# Antibody Fv design against a DUF1617 family protein

## The starting interface

The starting design is an antibody Fv set against a DUF1617 family protein from Carnobacterium maltaromaticum. All structures and binding outcomes here are computed predictions, with none measured experimentally.

Target sequence: MKIYILNKDLGNCSNFLFDIKLKKEESRAKSKLMKLINRKHEEYVADIKALTKEYAELDEAGNPIPLNETMYKVTENMSIECQNEVNKLGKEVAIIEGGEYVNQFKTIKTVLENYDEEMEGFKAEAYDVLLDAFEEAKIK

Starting design: VH: QVQLVQSGPEVKKPGTSMKISCKASGFDFILYNLQWVRQARGQRLEWIGWISFISGSTNYAQKFQERVTITRDMSTSTAYMELSSLRSEDTAVYYCAAKNLIFGSLDYWGQGTLVTVSS VL: DIQMTQSPSSLSASVGDRVTITCRASQSISAGLNWYQQKPGRAPKLLIYAASRLQSGVPSRFSGSGSGTDFTLTISSLQPEDFATYYCQQSYSLPLTFGQGTKLEIK

Structure prediction before any mutation:
């Protein structure tokens, strides 16, 4: 069983799941799903960093200059090319494979279907992405 | 789609503090930082500082360093800018904006919050 | 701090005119210059990024050029909705700095 989430949405989905309060087997199911999502998010973050490194401004010693924890400072003359590649990467689909966790995925689908808390902003966006991903998946 | 929605206008007395919120949606935290900028009537835009939603790291313009605090709450998707020891010259429209970390452009702007400081 | 100087401070033009606004940086900023349009009572709107790139949804009558210290914004055929104040902004280094603005009035 697989769900599909765009790379650019992975972090927001993980944050949403982190914030929902669950007990017992539902909490454990949330933790398993979050582990899988976080692994793909870490890959996405590493890919962003590697991509911006390819376009990075160099210091006098020839080393790429970091911008922050997740990006290098992109040279002005390559910024458009870099942004195009970054946009493509964010729109790529991460495949979240349940494998041995298929029952945990079914549990979280039910949690999402019954979720009735008021939400807006990033939470509402993450909820929509996650619910749509489970609705499109062939869980059974 | 990126949206930045700010809190409503405020009227403050000199010497007090103000705190403005900016609720964000639709942008990738890796690719954008949140900026605070203000504009007094008939004046140019003036940068105040930025915050990373990911790390909570901040950078403040020297002019504001002693009076500004920028924070964020990831659970509510909201950033805050607090300015203390208000003066009449702090009367301005305050904007939050999302800065593209590759181009450095301010791609998306909040609607603005008018803060009036008067006795 | 990098100072940004716009010229002219204001101008009036007729619908259909070609309008050019200039921006000068106090030091080289490569192509790290952006242009914004601001209408009364509204937030600024990004028009041009990386000196010459048109933001999505911005009409093609807007164009930007320049590199280093001297930059231009051009409106090839002025429309009634183009009356606004225009700002340049450098993104090369902190603090971010803006030009003083150019007020465009449509006659």
């Amino acid at each position: 069983m697989k769900i599909y989430i765009l790379n650019k949405d992975l972090g927001n989905c993980s944050n949403f799941l982190f914030d929902i309060k669950l007990k017992k087997e539902e909490s454990r199911a949330k933790s398993k799903l979050m582990k899988l999502i976080n692994r793909k998010h870490e890959e996405y973050v590493a890919d962003i960093k590697a991509l911006t490194k390819e376009y990075a401004e160099l210091d006098e010693a020839g080393n790429p200059i970091p911008l922050n924890e997740t990006m290098y400072k992109v040279t002005e003359n390559m910024s458009i090319e870099c942004q195009n590649e970054v946009n493509k990467l964010g729109k790529e689909v991460a495949i979240i494979e349940g494998g041995e966790y298929v029952n945990q995925f079914k549990t979280i689908k039910t949690v999402l279907e019954n979720y009735d808390e008021e939400m807006e902003g990033f939470k509402a966006e993450a909820y929509d992405v996650l619910l749509d991903a489970f609705e499109e998946a062939k869980i059974k | 789609q990126v949206q930045l929605v700010q809190s409503g206008p405020e009227v403050k007395k000199p010497g007090t503090s103000m705190k403005i919120s900016c609720k964000a949606s639709g942008f990738d935290f890796i690719l954008y930082n949140l900026q605070w900028v203000r504009q007094a009537r008939g004046q140019r835009l003036e940068w105040i500082g930025w915050i990373s939603f990911i790390s909570g790291s901040t950078n403040y313009a020297q002019k504001f360093q002693e009076r500004v605090t920028i924070t964020r709450d990831m659970s509510t998707s909201t950033a805050y800018m607090e300015l203390s020891s208000l003066r009449s010259e702090d009367t301005a429209v305050y904007y939050c904006a999302a800065k593209n970390l590759i181009f450095g452009s301010l791609d998306y702007w909040g609607q603005g919050t008018l803060v009036t400081v008067s006795s | 701090d990098i100072q940004m100087t716009q010229s002219p401070s204001s101008l009036s033009a007729s619908v259909g005119d070609r309008v050019t606004i200039t921006c000068r940086a106090s030091q080289s900023i490569s192509a790290g210059l952006n242009w914004y349009q601001q209408k009364p009572g509204r937030a600024p709107k990004l028009l041009i990024y990386a000196a010459s790139r048109l933001q999505s949804g911005v009409p093609s009558r807007f164009s930007g050029s320049g590199s280093g210290t001297d930059f231009t914004l051009t409106i090839s055929s002025l429309q009634p909705e183009d009356f606004a104040t225009y700002y340049c902004q450098q993104s090369y280094s902190l603090p971010l700095t803006f030009g003083q603005g150019t007020k465009l009035e449509i006659k």

Numbering is sequential along each chain. Heavy-chain CDR-H3 lies along the target helix bearing S79 to V86 and reaches the neighbouring loop at L67, M71 and V74. CDR-H1 meets target Y44, V45, I48 and V86 and, with nearby framework, surrounds target F122. The light chain touches target E76 and I80.

Each trial makes a replacement in the parent sequence, the best design so far, and is compared with it.

## Loop contacts with target M71, E76 and V86

Trial 1 is heavy-chain L101Y, in CDR-H3, where the leucine rests against target L67 and M71. Under L101Y, predicted affinity moves downward. The variant has no reliable placement on the target. A rigid ring with a polar tip may suit this hydrophobic patch less well than leucine.

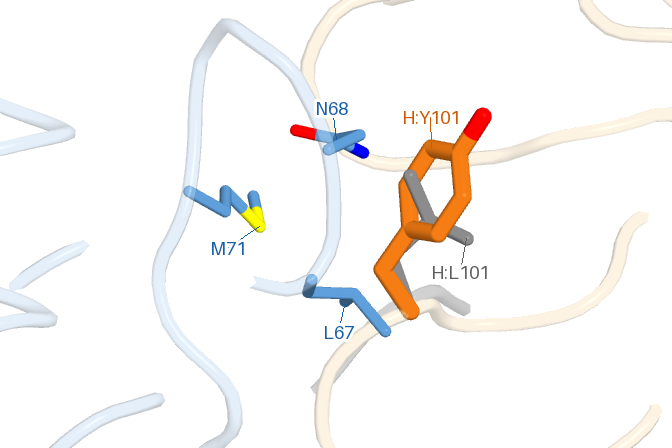
Heavy-chain L101Y beside target L67, N68 and M71, with the old side chain gray, the new one orange and target residues blue. Throughout, dashed lines are the polar contacts of just the one model drawn; the discussion ignores those that don't recur across predictions.

Trial 2 is light-chain G32N, in CDR-L1, where the glycine only grazes target E76. G32N is predicted to be about neutral for binding and is not kept. The asparagine also just grazes E76. Light-chain S30 trades packing for a hydrogen bond to E76 and the light-chain A31 backbone adds another, while heavy-chain I102 loses target C82. These shifts may offset each other.

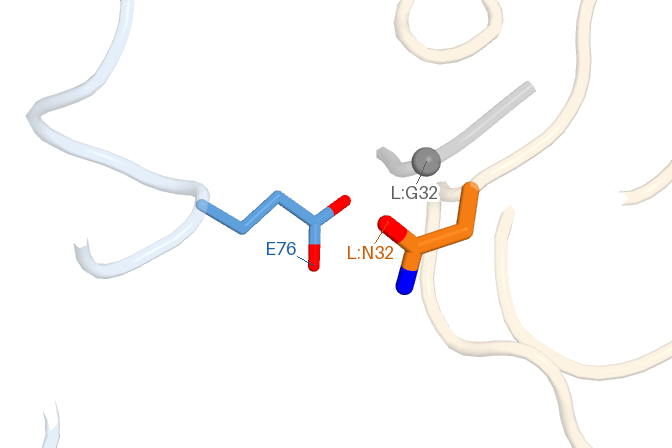
Light-chain G32N beside target E76.

Trial 3 is heavy-chain L31D, in CDR-H1, where the leucine leans on target V86. Carrying L31D, the binder is expected to attach far less firmly. No dependable bound arrangement emerges, plausibly because a carboxylate gives up water poorly against a nonpolar surface.

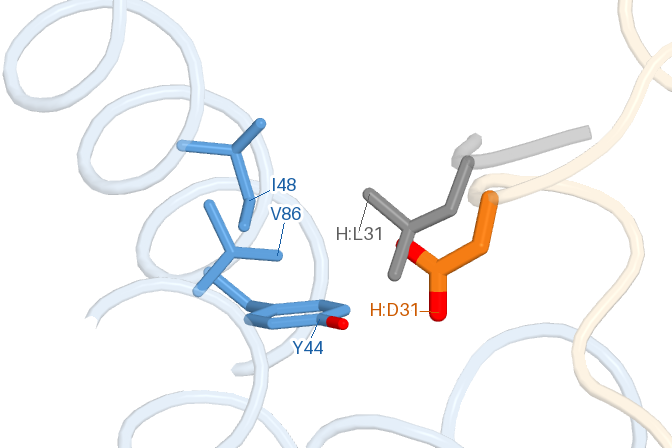
Heavy-chain L31D, laid onto the earlier design's pose, with target Y44, I48 and V86.

## Heavy-chain contacts with the target helix and flanking loops

Trial 4 is heavy-chain F103W, in CDR-H3, where the phenylalanine covers target S79, I80 and Q83. The predicted change in binding for F103W is a large decrease. The variant's position is uncertain, and the larger indole may not fit against the helix.

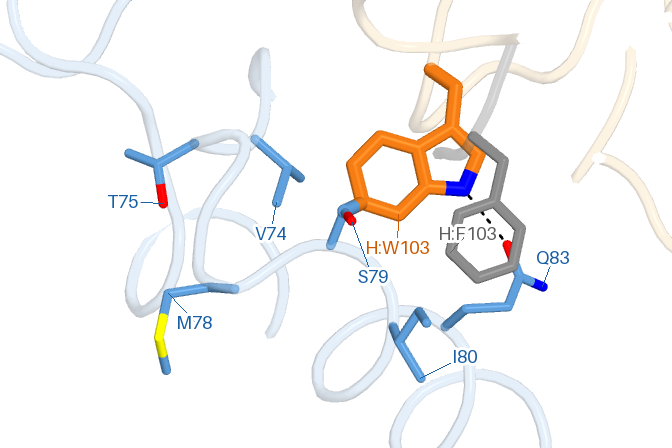
Heavy-chain F103W with target V74, T75, M78, S79, I80 and Q83.

Trial 5 is heavy-chain I102F, in CDR-H3, where the isoleucine nestles among target M71, V74, S79, C82, Q83 and V86. Relative to the parent sequence, I102F is predicted to be roughly neutral for binding, so isoleucine stays. The ring gains target T52, loses S79 and keeps the rest, while light-chain S30 and A31 shift as in trial 2. In this setting the pocket seems to accept a ring without rewarding it.

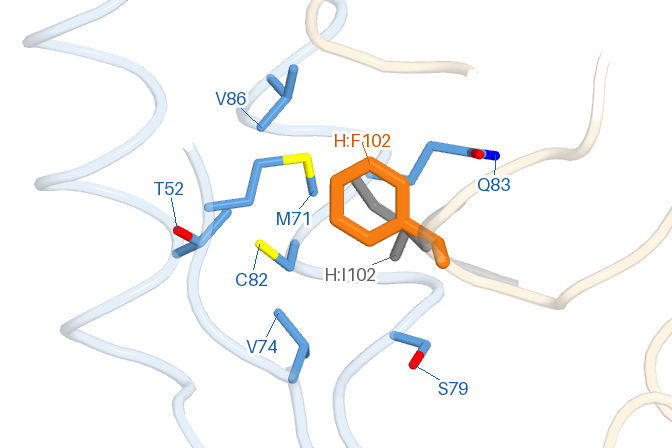
Heavy-chain I102F with target T52, M71, V74, S79, C82, Q83 and V86.

Trial 6 is heavy-chain F27P, in CDR-H1, where the phenylalanine lies against target F122. Introduce F27P and the prediction is a steep decline in binding. The complex cannot be modelled with confidence. Proline removes the aromatic side chain and constrains the backbone, and either could unsettle the loop.

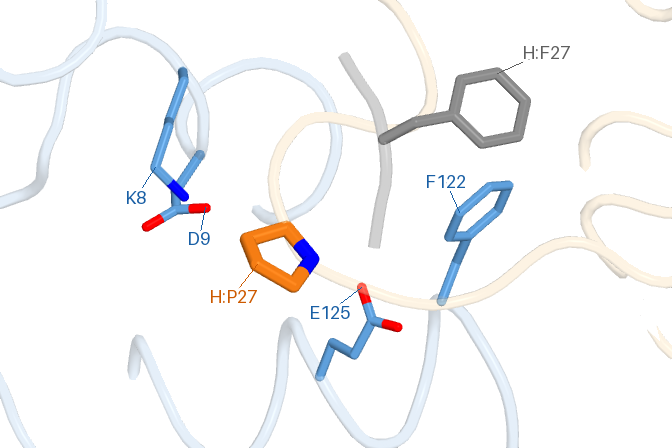
Heavy-chain F27P, laid onto the earlier design's pose, with target K8, D9, F122 and E125.

Trial 7 is heavy-chain L101I, again replacing the leucine against target L67 and M71. Under L101I, predicted affinity moves sharply downward, and the binding position becomes unclear. Isoleucine is similarly hydrophobic but branches nearer the backbone. Together with the tyrosine result, this suggests that leucine's shape matters.

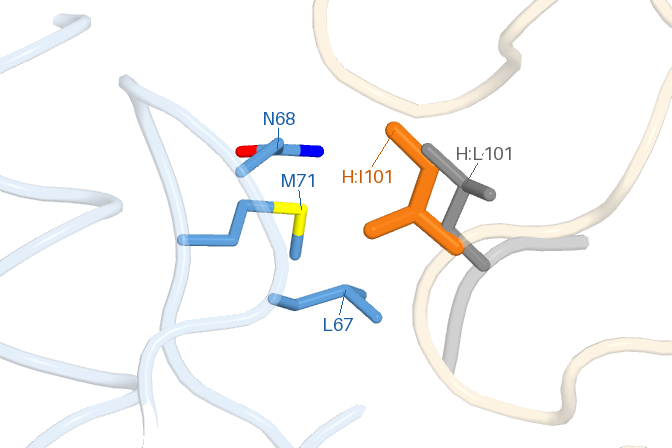
Heavy-chain L101I beside target L67, N68 and M71.

## CDR-L3 and CDR-H3 near target K73 and V74

Trial 8 is light-chain Y92F, in CDR-L3, where the tyrosine makes only glancing contact with target K73. Y92F is predicted to be about neutral for binding and is set aside. The phenylalanine hydrogen-bonds to K73 through its backbone, so the tyrosine hydroxyl probably contributes little at this edge.

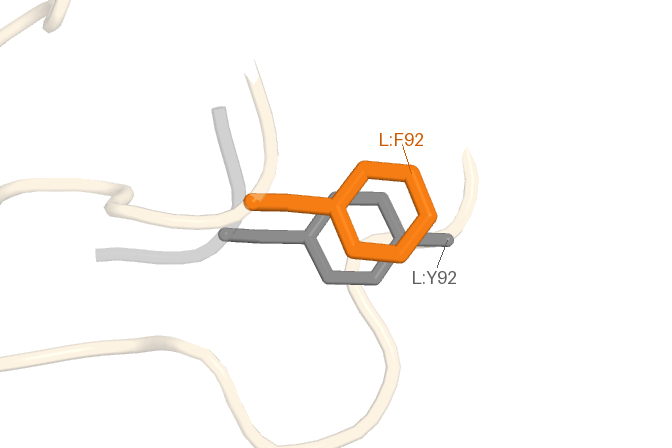
Light-chain Y92F, with no target residue close enough to be drawn.

Trial 9 is heavy-chain I102L, replacing the isoleucine between the target helix and target M71 and V74. Carrying I102L, the binder is expected to attach less firmly. It finds no trustworthy placement. Size alone cannot explain this, since leucine matches isoleucine and phenylalanine is tolerated in trial 5, so packing geometry is the likelier cause.

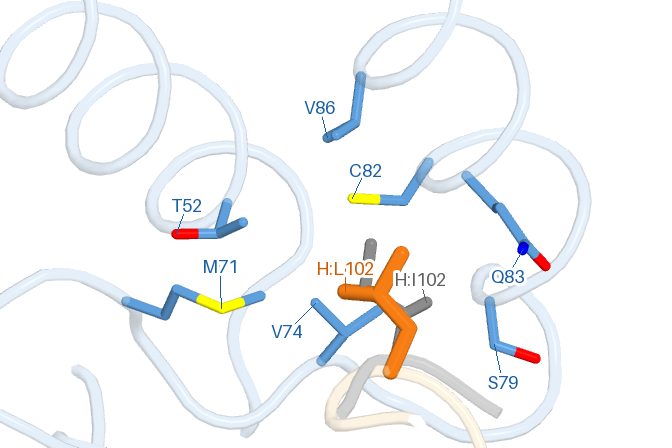
Heavy-chain I102L with target T52, M71, V74, S79, C82, Q83 and V86.

Trial 10 is heavy-chain G104R, in CDR-H3, where the glycine has no consistent contact with the target. The predicted change in binding for G104R is an increase, and the variant becomes the parent sequence. The arginine forms salt bridges with target E57 and E76, lies against K73 and hydrogen-bonds to the V74 backbone, while light-chain S30 stops packing against E76. A long, positive side chain apparently reaches acidic partners that glycine leaves unused.

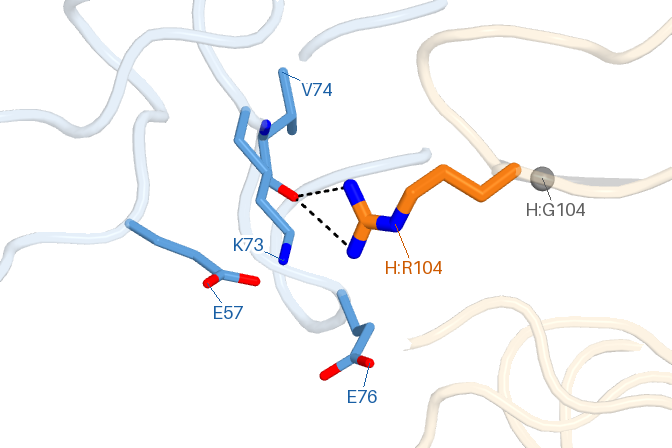
Heavy-chain G104R with target E57, K73, V74 and E76.

## CDR-H1 and the hydrophobic stretch of CDR-H3

Trial 11 is heavy-chain D28P, in CDR-H1, where the aspartate now touches target K8 and hydrogen-bonds to Y44. Relative to the parent sequence, D28P is predicted to be highly detrimental to binding. The proline holds no lasting target contact. Heavy-chain A24 and F27 also leave target F122, and heavy-chain S77 loses a hydrogen bond to its backbone. This wider loss suggests that the loop shifts as well as losing a polar anchor.

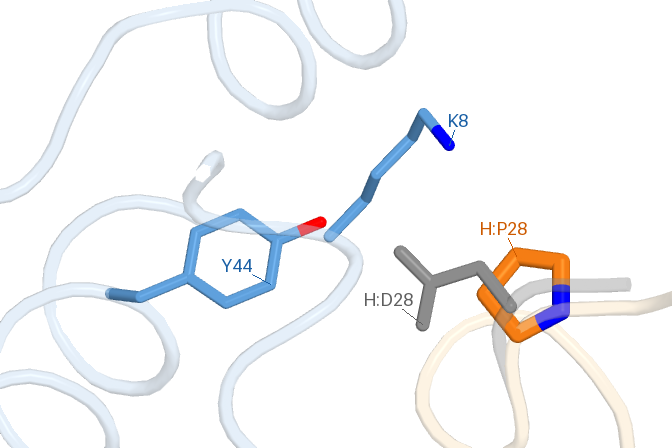
Heavy-chain D28P with target K8 and Y44.

Trial 12 is heavy-chain F103L, replacing the ring over target S79, I80 and Q83. Introduce F103L and the prediction is a large improvement in binding, so it joins G104R in the parent sequence. Leucine keeps the same partners and light-chain Y49 gains contact with target I80, although heavy-chain S77 loses its hydrogen bond to the target F122 backbone. The smaller side chain may let the Fv settle closer to the helix, consistent with the poor result for tryptophan.

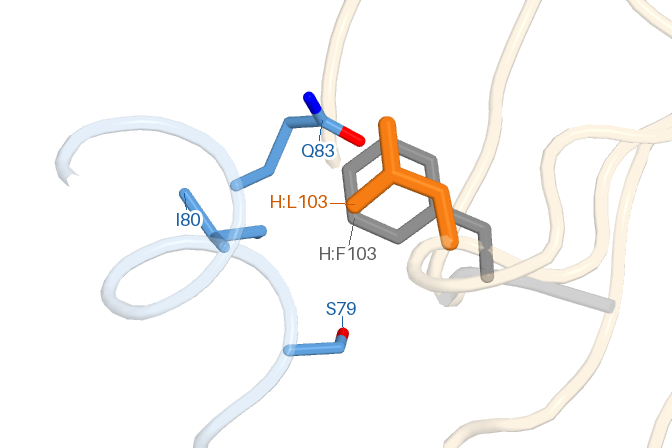
Heavy-chain F103L with target S79, I80 and Q83.

Trial 13 is heavy-chain F27T, again replacing the ring against target F122. Under F27T, predicted affinity moves far downward. Threonine makes no persistent contact, heavy-chain S25 leaves target G121, and the heavy-chain G26 backbone loses its hydrogen bond to target E125. Heavy-chain I102 regains target M71, evidently without compensating. As both threonine and proline fare badly, the phenylalanine probably supports the loop as well as meeting F122.

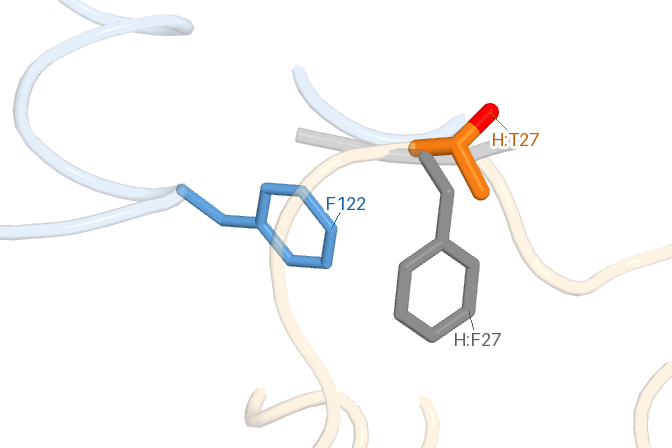
Heavy-chain F27T beside target F122.

Trial 14 is heavy-chain I102R, where the parent's isoleucine contacts target V74, S79, C82, Q83 and V86. I102R is predicted to be strongly unfavorable for binding. No convincing complex results, probably because a long, charged side chain is ill suited to a largely nonpolar pocket.

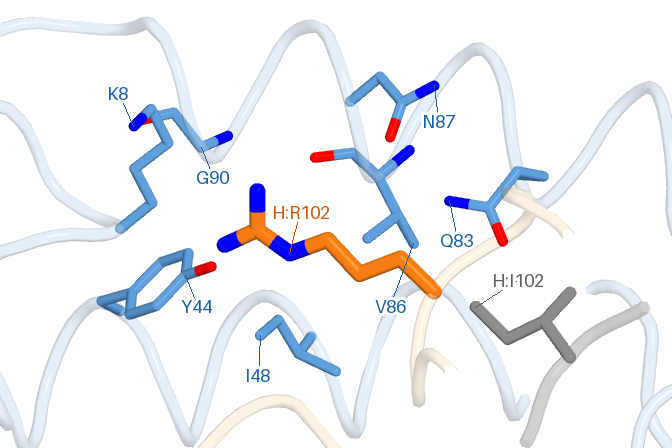
Heavy-chain I102R, laid onto the earlier design's pose, with target K8, Y44, I48, Q83, V86, N87 and G90.

Trial 15 returns to heavy-chain I102F, replacing that same isoleucine, now followed by heavy-chain L103 and R104. Carrying I102F, this binder is expected to attach far less firmly, and its placement is unresolved. The replacement is about neutral in trial 5, so the altered loop may no longer accommodate a ring. The trials do not separate the roles of F103L and G104R in this difference.

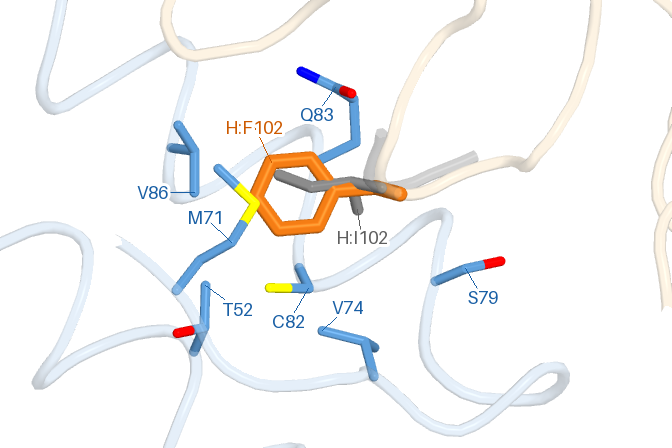
Heavy-chain I102F with target T52, M71, V74, S79, C82, Q83 and V86.

## The whole interface

The best design overall comes from trial 12 and carries heavy-chain F103L and G104R. It is predicted to bind far better than the start, with a confidently modelled interface.

Final design: VH: QVQLVQSGPEVKKPGTSMKISCKASGFDFILYNLQWVRQARGQRLEWIGWISFISGSTNYAQKFQERVTITRDMSTSTAYMELSSLRSEDTAVYYCAAKNLILRSLDYWGQGTLVTVSS VL: DIQMTQSPSSLSASVGDRVTITCRASQSISAGLNWYQQKPGRAPKLLIYAASRLQSGVPSRFSGSGSGTDFTLTISSLQPEDFATYYCQQSYSLPLTFGQGTKLEIK

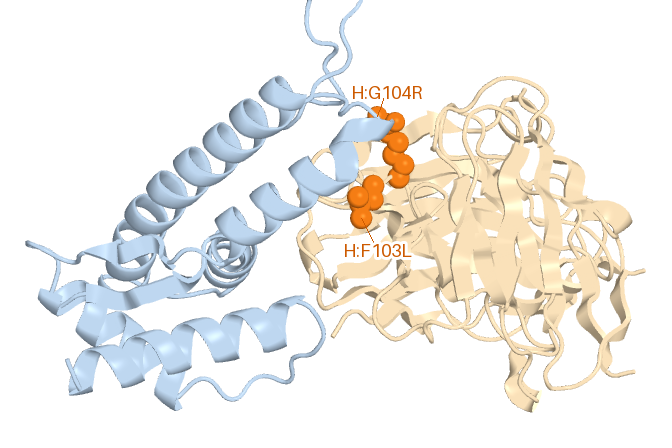
The final complex, with the target pale blue, the binder pale orange and side chains that differ from the start as orange spheres.

The predictions favor closely fitted aliphatic side chains in heavy-chain CDR-H3: L101 against target L67 and M71, I102 between V74 and the helix, and L103 over S79, I80 and Q83. Beside them, they favor arginine at heavy-chain 104, which in the final design keeps its salt bridge to target E57 and its hydrogen bond to the V74 backbone.

In heavy-chain CDR-H1, they favor aromatic F27 at target F122, hydrogen-bonding D28 at Y44 and nonpolar L31 at V86. Light-chain Y49 and R53 meet target I80 but are untested, and the light-chain replacements tried make little predicted difference.

In the heavy chain, the predictions argue against charge at 31 or 102, proline at 27 or 28, threonine at 27, and rings at 101 to 103 in the final loop. Even exchanging leucine and isoleucine at 101 or 102 weakens predicted binding, so this target appears to want shape as much as hydrophobicity.